# Side-chain changes in a minibinder against an archaeal oxidase family protein

The site on this target, a pyridoxamine 5'-phosphate oxidase family protein from a Candidatus Bathyarchaeota archaeon, posed a mixed chemical problem. Its phenylalanines, methionines and branched hydrophobic residues offered nonpolar surface, but they lay among polar loop backbone and charged side chains that also had to be accommodated. All structures and outcomes described here were computed, and none came from an assay.

Target sequence: MPLPKHVQDLFNDFSAVKVLATKTGDLLHVIPVGSMCAPDVNTIALASVFMRETHENLVRARETGEKVSTLVVKASPREMLFLGYQVRCKVKGFETSGPIYENISEALRGMGLKVNGVWILEPLEVYDQSPGPNVGKRIA

Starting binder, 80 residues in three helices: NEDLSKYMSPEEAQQTKEDAIVLGEKLEAAVAASTDTSEDGRNYATAVKSFRDAIAEYGKTKSAEPMKKIVIIIATLAQN

Predicted starting complex, target first:
């Protein structure tokens, strides 16, 4: 399911907060992921730098087909702006080579971050989480 | 240089800088007190140094690039 352009743009905005939710059985594990981005409309990518439990959960989700969830939000109370989108994803793979990996790894190396690899997620369902008439609706 | 106003108001940028300075001092102290000599420990220390260098760079330039480093590094240090 391709991301709407404005959702992709928000994932690529460094000032937006990006969050990944994964499961260990019945337990939920939720972390911020500063490197999360959408290199194209069919892909959400994020670097593994200090991941431990999250990495194990992503390995498991890739093997079992269990879905994971992402959230991107940007709030500007002064401008009365809040944008939020949830994207439920399939875990496609873990890359240590190739153009997506190289681009993210090089950018993060310039920030002093050693990338162990890049997780590739496929968007399945996009939900609007912005206040307004569409809140909670699936938009792709 | 780069136009930070596309991403943040001046007030948001100032608050982020002030918070980052305080956090950077705490993280540097934690790194200095740590006995972790593993590769993960060394990589964490390098990331903390880069975070503090990005704060200093922002202080000099007020541009989007060092702010991007500040934001991305801290959210990366919060992974698990």
């Amino acid at each position: 399911m391709p991301l709407p352009k404005h959702v992709q743009d928000l994932f690529n905005d460094f000032s937006a907060v990006k969050v990944l939710a994964t499961k260990t059985g019945d337990l939920l594990h939720v972390i911020p992921v500063g490197s999360m981005c959408a290199p194209d409309v069919n892909t959400i990518a994020l670097a593994s730098v200090f991941m431990r439990e999250t990495h194990e959960n992503l390995v498991r989700a890739r093997e079992t087909g269990e879905k994971v969830s992402t959230l991107v939000v940007k709030a500007s109370p002064r401008e009365m702006l809040f944008l939020g989108y949830q994207v439920r994803c399939k875990v496609k793979g873990f890359e240590t080579s190739g153009p997506i990996y190289e681009n993210i790894s090089e950018a993060l190396r310039g920030m002093g971050l050693k990338v162990n690899g890049v997780w590739i997620l496929e968007p399945l369902e996009v939900y609007d989480q912005s206040p307004g008439p569409n809140v909670g609706k699936r938009i792709a | 240089n780069e136009d930070l106003s596309k991403y943040m108001s001046p007030e948001e940028a100032q608050q982020t800088k002030e918070d980052a300075i305080v956090l950077g001092e705490k993280l540097e102290a934690a790194v200095a007190a740590s006995t972790d000599t593993s590769e993960d420990g060394r990589n964490y220390a390098t990331a903390v140094k880069s975070f503090r260098d990005a704060i200093a760079e922002y202080g000099k330039t007020k541009s989007a690039e060092p702010m991007k480093k500040i934001v991305i590094i801290i959210a990366t240090l919060a992974q698990n």

Each design was made from the best design so far and compared with it. Changes always refer to binder residues.

## 1. Thr76Tyr

Binder Thr76, in helix 3, lay against target Val49, Phe50 and Leu113. The Thr76Tyr variant showed a large loss in predicted affinity and was dropped. The tyrosine reached further, hydrogen-bonding to target Ser35 and the Ala47 backbone, but binder Leu77 and Gln79 both lost target Phe50. The bulky ring probably made room for itself at its neighbors' expense.

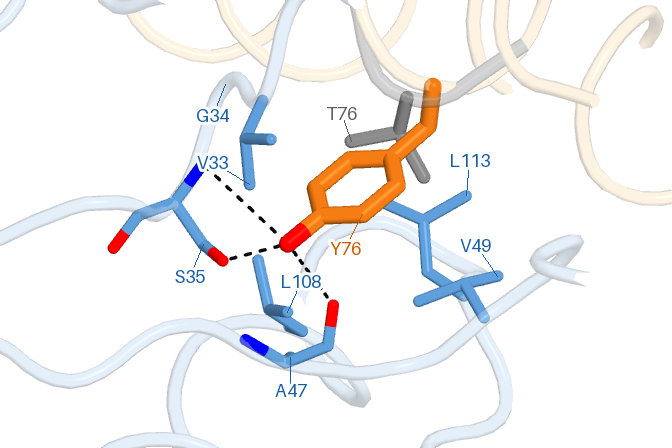
Thr76Tyr near target Ser35, Ala47, Val49 and Leu113, with the old side chain gray, the new one orange and target residues blue. Here and below, any dashes link polar atoms that lie close in one sampled model; the text follows the consensus of the predictions, so the two can differ.

## 2. Gln79Glu

Binder Gln79, in the C-terminal tail, touched target Ile31, Phe50 and Met51 and hydrogen-bonded to the backbone of Ala47, Val49 and Phe50. The Gln79Glu variant's predicted affinity rose above that of the starting design, and the change was carried forward. Glutamate kept target Ile31 and Met51 and added Val33, while giving up Phe50 and those hydrogen bonds. The contacts did not explain the gain.

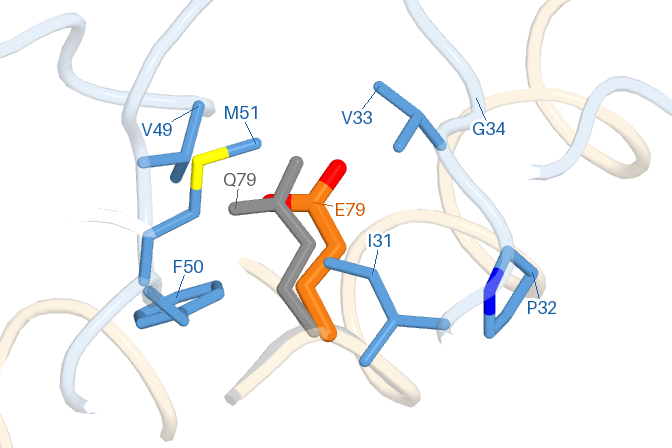
Gln79Glu near target Ile31, Val33, Phe50 and Met51.

## 3. Thr76Ile

Thr76Ile replaced the hydroxyl-bearing binder residue beside target Val49, Phe50 and Leu113 with a nonpolar one. It was predicted to make a poorer binder and was not kept. Isoleucine added target Gly34 and Leu108, but binder Ile72 lost Gly34 and binder Ile73 lost Leu113. As with tyrosine, extra volume appeared to disturb the adjacent packing.

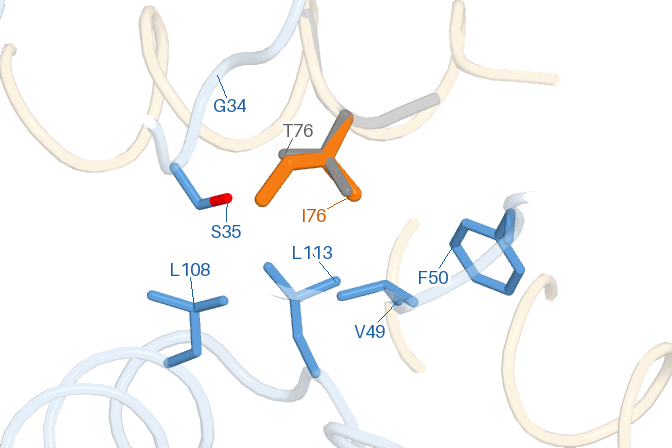
Thr76Ile near target Gly34, Val49, Phe50, Leu108 and Leu113.

## 4. Asp40Glu, Tyr44Arg, Ala75His

In binder helix 2, Asp40 formed a salt bridge with target Arg52, and Tyr44 rested on target Phe50. Binder Ala75, in helix 3, grazed target Pro32 and Gly34. When these changes were modeled, the complex was stabilized, and all three were carried forward.

Binder Glu40 kept the salt bridge and also reached target Phe50, plausibly through its extra methylene. Binder Arg44 stayed on that ring, His75 made only light contact, and Asn80 gained a hydrogen bond to target His29. No single change could be credited.

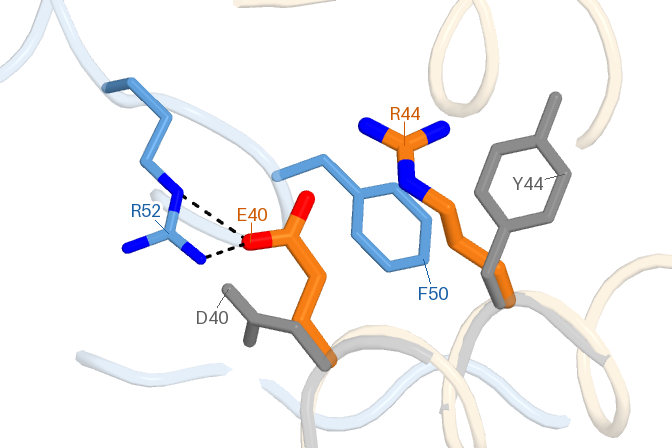
Asp40Glu and Tyr44Arg near target Phe50 and Arg52.

## 5. Glu39Gly, Ser50Ala, Glu79Ile

Binder Glu39 paired with target Lys114, and binder Ser50 hydrogen-bonded to the backbone of target Met111. Binder Glu79 touched target Ile31, Val33 and Met51 and by now hydrogen-bonded to the Gly34 backbone. With the three changes in place, predicted binding was far weaker, and the design was discarded. It could not be placed reliably on the target. Each change removed a polar partner, a possible cause, although their effects could not be separated.

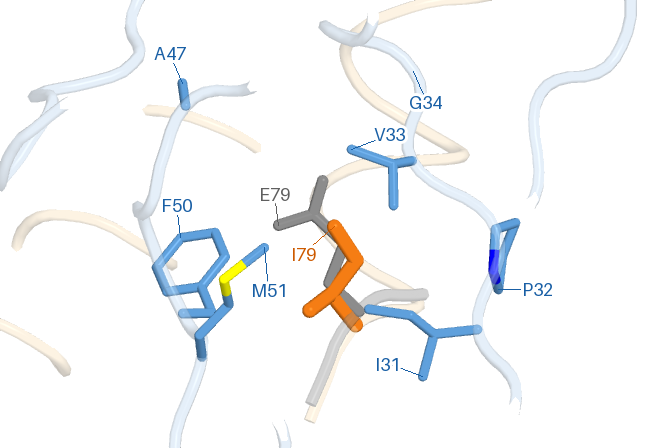
Glu79Ile near target Ile31, Val33, Gly34 and Met51.

## 6. Leu4His, Lys69Tyr, Thr76Ala

Binder Leu4 brushed target Phe14, binder Lys69 lay on target Met111, and binder Thr76 met target Val49, Phe50 and Leu113. This variant suffered a large loss in computed affinity and was set aside. Binder His4 made no lasting contact, Tyr69 added target Gly110, and Ala76 no longer reached target Phe50. Binder Tyr7 also lost its hold on target residues 13 to 15. A loosened N-terminal loop or an underfilled position 76 may have been responsible.

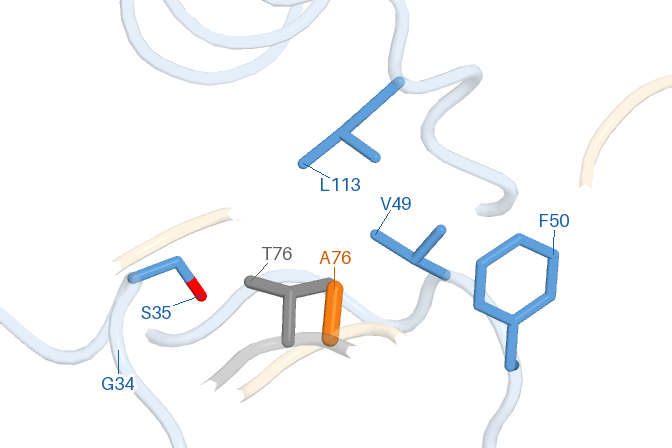
Thr76Ala near target Val49, Phe50 and Leu113.

## 7. Val71Met, His75Gln, Ala78Met

Along binder helix 3, Val71 touched target Phe14, His75 skimmed target Val17, Pro32 and Gly34, and Ala78 skimmed Pro32. The variant's predicted affinity stayed about level with the best design so far, and it was not adopted. Binder Met71 added target Ser15, Gln75 settled on Gly34, and Met78 on Pro32. Binder Met8 lost target Ser15 and Glu79 lost target Val33, so gains and losses may have canceled.

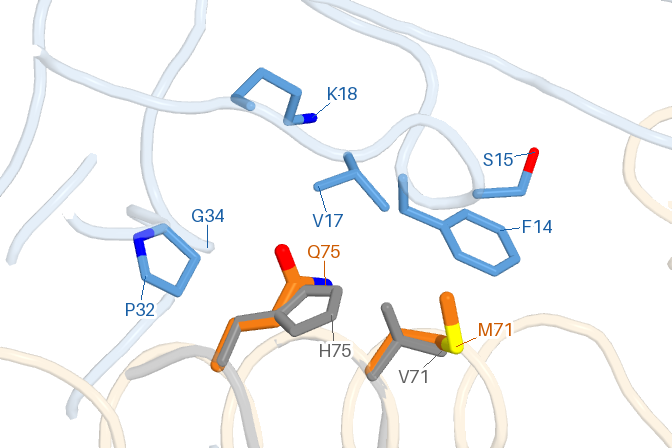
His75Gln and Val71Met near target Phe14, Ser15, Pro32 and Gly34.

## 8. Tyr7Ala, Glu40Gln, Arg44His, Lys69Glu

Binder Tyr7 lay against target Asp13 and Phe14, with its backbone hydrogen-bonded to Ser15 and Lys74. Binder Glu40 paired with target Arg52 and shared Phe50 with binder Arg44, while binder Lys69 touched target Met111. Together the changes were predicted to make a far poorer binder, and none was kept.

Binder positions 40, 44 and 69 retained their nonpolar contacts, but neutral Gln40 lost the salt bridge. Ala7 lost the tyrosine's contacts, and binder Glu11 parted from target Arg78. Both the missing ring and the lost charge pairs could have contributed.

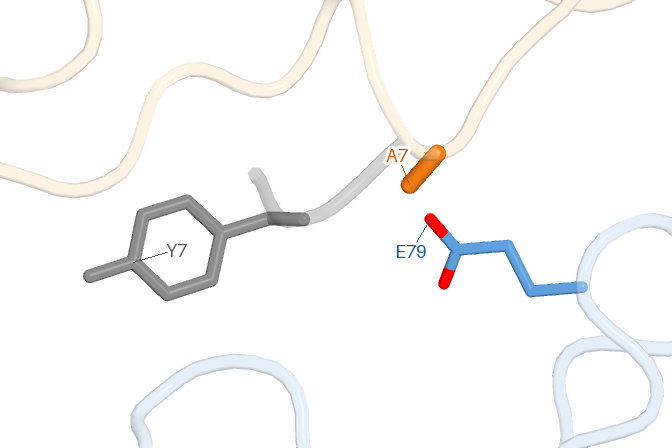
Tyr7Ala near target Glu79, with the old binder laid onto the new pose.

## 9. Ser9Asp, Glu40Leu, Lys68Gln, Thr76Leu

Binder Ser9 hydrogen-bonded to target Arg78, and binder Glu40 met target Phe50 and Arg52. Binder Lys68 spanned target Phe14 and Met111, and binder Thr76 sat against target Val49, Phe50 and Leu113. In the model, the complex was greatly destabilized, and the design was dropped. No trustworthy binding arrangement emerged. Crowding at position 76 would fit the earlier results, but the lost acid at position 40 was another candidate.

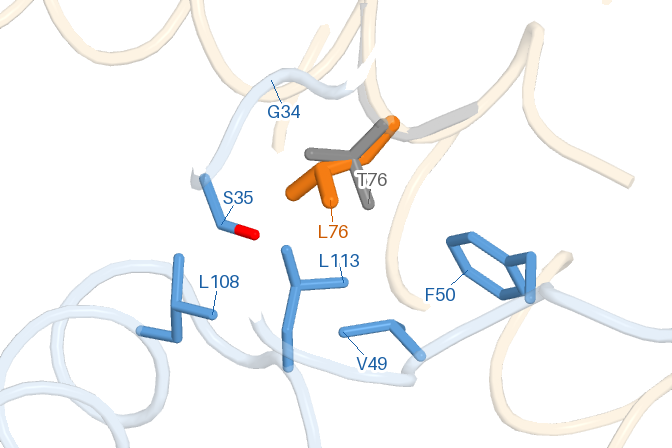
Thr76Leu near target Val49, Phe50, Leu108 and Leu113.

## 10. Gly41Ala

Binder Gly41, in helix 2, had no persistent target contact. With Gly41Ala in place, predicted binding was about the same, and the change was not adopted. Alanine also stayed clear of the target, although binder Glu79 lost target Met51. Alanine generally favors helices more than glycine does, but no benefit was evident here.

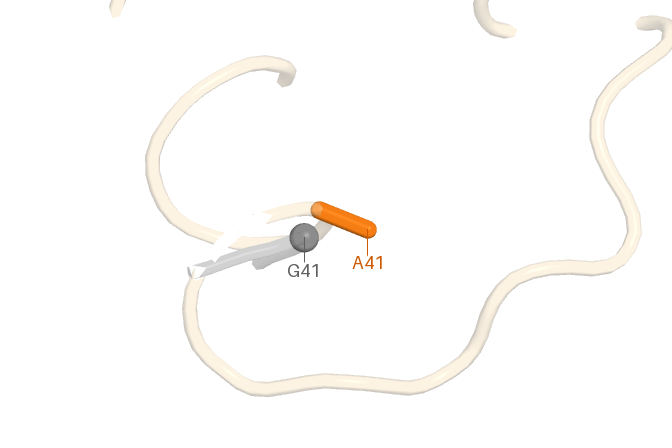
Gly41Ala, with no target residue close enough to be drawn.

## 11. Thr46Ile

Binder Thr46, in helix 2, rested on target Gly112. The Thr46Ile variant showed essentially no change in predicted affinity and was not retained. Isoleucine touched the same glycine and nothing new, suggesting that this contact needed no hydroxyl and gained little from extra bulk.

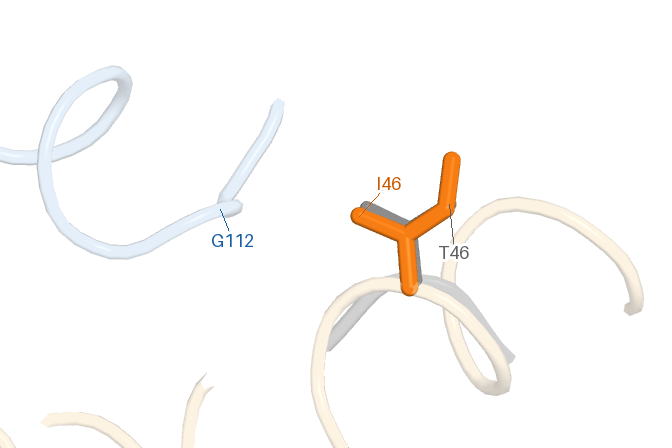
Thr46Ile near target Gly112.

## 12. Glu40Asp, Arg44Met, Ile73Leu, Glu79Asp

Binder Glu40 and Arg44 lay on target Phe50, with Glu40 also paired to target Arg52. Binder Ile73 touched target Met111 and Leu113, and binder Glu79 engaged target Ile31, Val33, Met51 and the Gly34 backbone. The variant's predicted affinity sank far below the best design so far, and it was discarded.

Binder Met44 and Leu73 preserved their contacts. Asp40 kept the salt bridge but lost target Phe50, while Asp79 lost its hydrogen bond and only grazed the surface. The shorter acids may have lacked reach, though binder Glu11 also lost target Arg78.

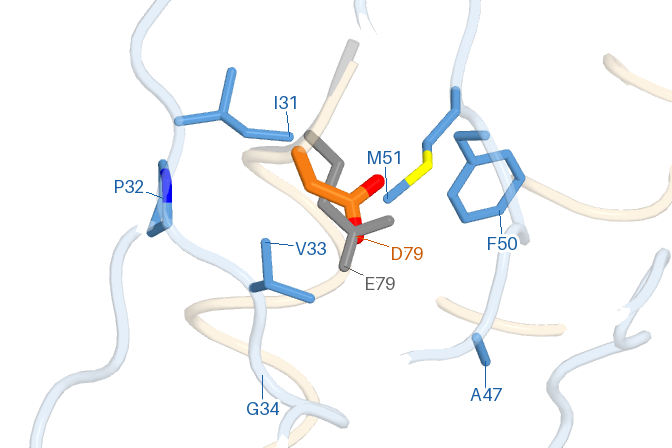
Glu79Asp near target Ile31, Val33, Gly34 and Met51.

## 13. Lys60Arg

Binder Lys60, in helix 2, made no lasting contact with the target. Lys60Arg was predicted to leave binding essentially unchanged and was not adopted. Arginine likewise found no partner, as might be expected of a charge-conserving change outside the interface.

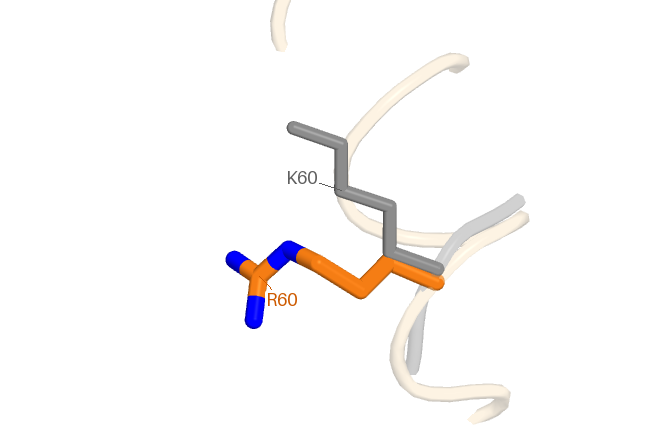
Lys60Arg, with no target residue close enough to be drawn.

## 14. Arg52Lys

The binder's own Arg52, in helix 2, did not engage the target. When Arg52Lys was modeled, the complex was largely unaffected, and the change was not kept. Lysine also stayed off the interface. Elsewhere, binder Ser9 replaced Glu11 in packing against target Arg78, apparently to little effect.

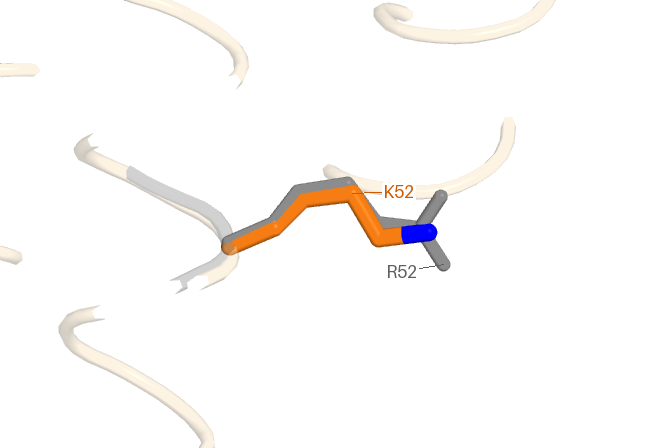
Binder Arg52Lys, with no target residue close enough to be drawn.

## 15. Glu40Phe, Lys69Arg, Leu77Ile

Binder Glu40 met target Phe50 and Arg52, binder Lys69 touched target Met111, and binder Leu77 lay on target Phe50. With these changes, predicted binding was weaker, and the design was dropped. Binder Arg69 kept its contact, Phe40 touched both former partners without a salt bridge, and Ile77 scarcely reached target Phe50. Binder Asn80 lost hydrogen bonds to target His29 and Arg52. The missing charge and looser packing were both plausible causes.

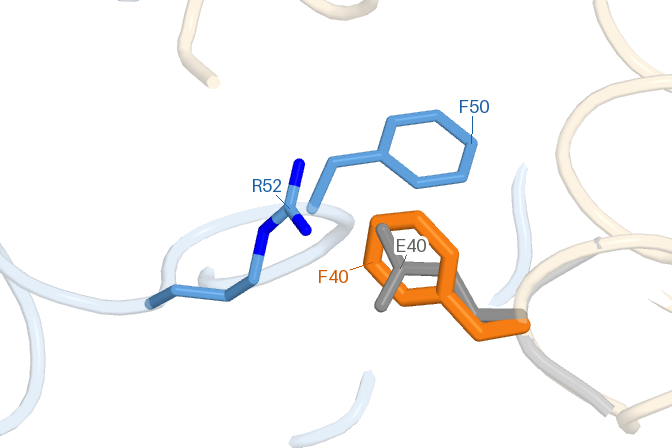
Glu40Phe near target Phe50 and Arg52.

## 16. Pro10Ala, Gly41Ala, Lys60Arg, Ile74Lys

Binder Pro10 in helix 1, Gly41 and Lys60 in helix 2, and Ile74 in helix 3 all lacked persistent target contacts. This variant showed a gain in predicted affinity, and all four changes were kept. None of the new residues engaged the target, although binder Ile72 regained target Gly34. Gly41Ala and Lys60Arg had each been neutral alone, which pointed to Pro10Ala, Ile74Lys or the combination. An indirect effect on the binder's helices was possible, but the contacts left the cause open.

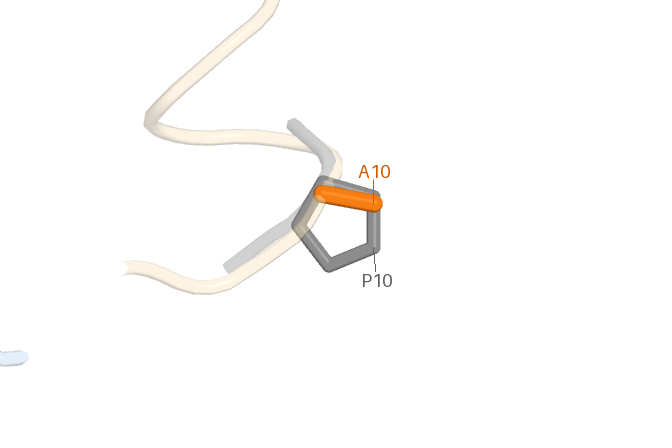
Pro10Ala, with no target residue close enough to be drawn.

## The resulting binder

Design 16 was the best overall, combining its own changes with those of designs 2 and 4. It was predicted to bind far better than the starting design, with a confidently modeled interface.

Final sequence: NEDLSKYMSAEEAQQTKEDAIVLGEKLEAAVAASTDTSEEARNRATAVKSFRDAIAEYGRTKSAEPMKKIVIIKHTLAEN

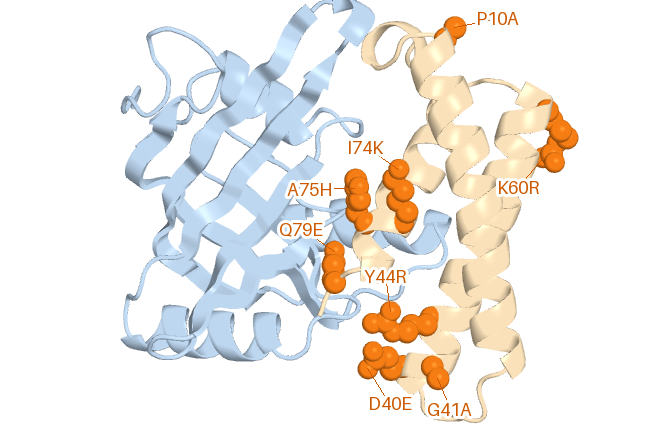
The whole final complex, with the target pale blue, the binder pale orange and side chains that differ from the start as orange spheres.

## What the predictions favored

The modeled interface rested on nonpolar contacts around three target residues. Target Phe14 was met by binder Tyr7, Met67, Lys68 and Val71, and target Met111 by binder Lys68, Lys69, Ile72 and Ile73. Target Phe50 was surrounded by binder Asn43, Arg44, Ala47, Thr76 and Leu77. These sites took hydrophobic side chains or the carbon stems of polar ones.

At binder position 76, the predictions favored compact threonine. Tyrosine and isoleucine each lowered predicted affinity alone, and designs containing alanine or leucine also fared badly. Position 79 favored glutamate over glutamine. On evidence from combined changes only, the predictions also favored an acid at position 40 facing target Arg52, preferably glutamate, and an aromatic ring at position 7. The best design further kept binder Glu11 paired with target Arg78, Ser50 bonded to the target Met111 backbone, and Asn80 bonded to target His29 and the backbone of residues 52 to 54.

The predictions argued against enlarging position 76, shortening or removing the acid at 79, and stripping out several polar partners at once. More contacts at one residue did not ensure better predicted binding, particularly when its neighbors lost theirs.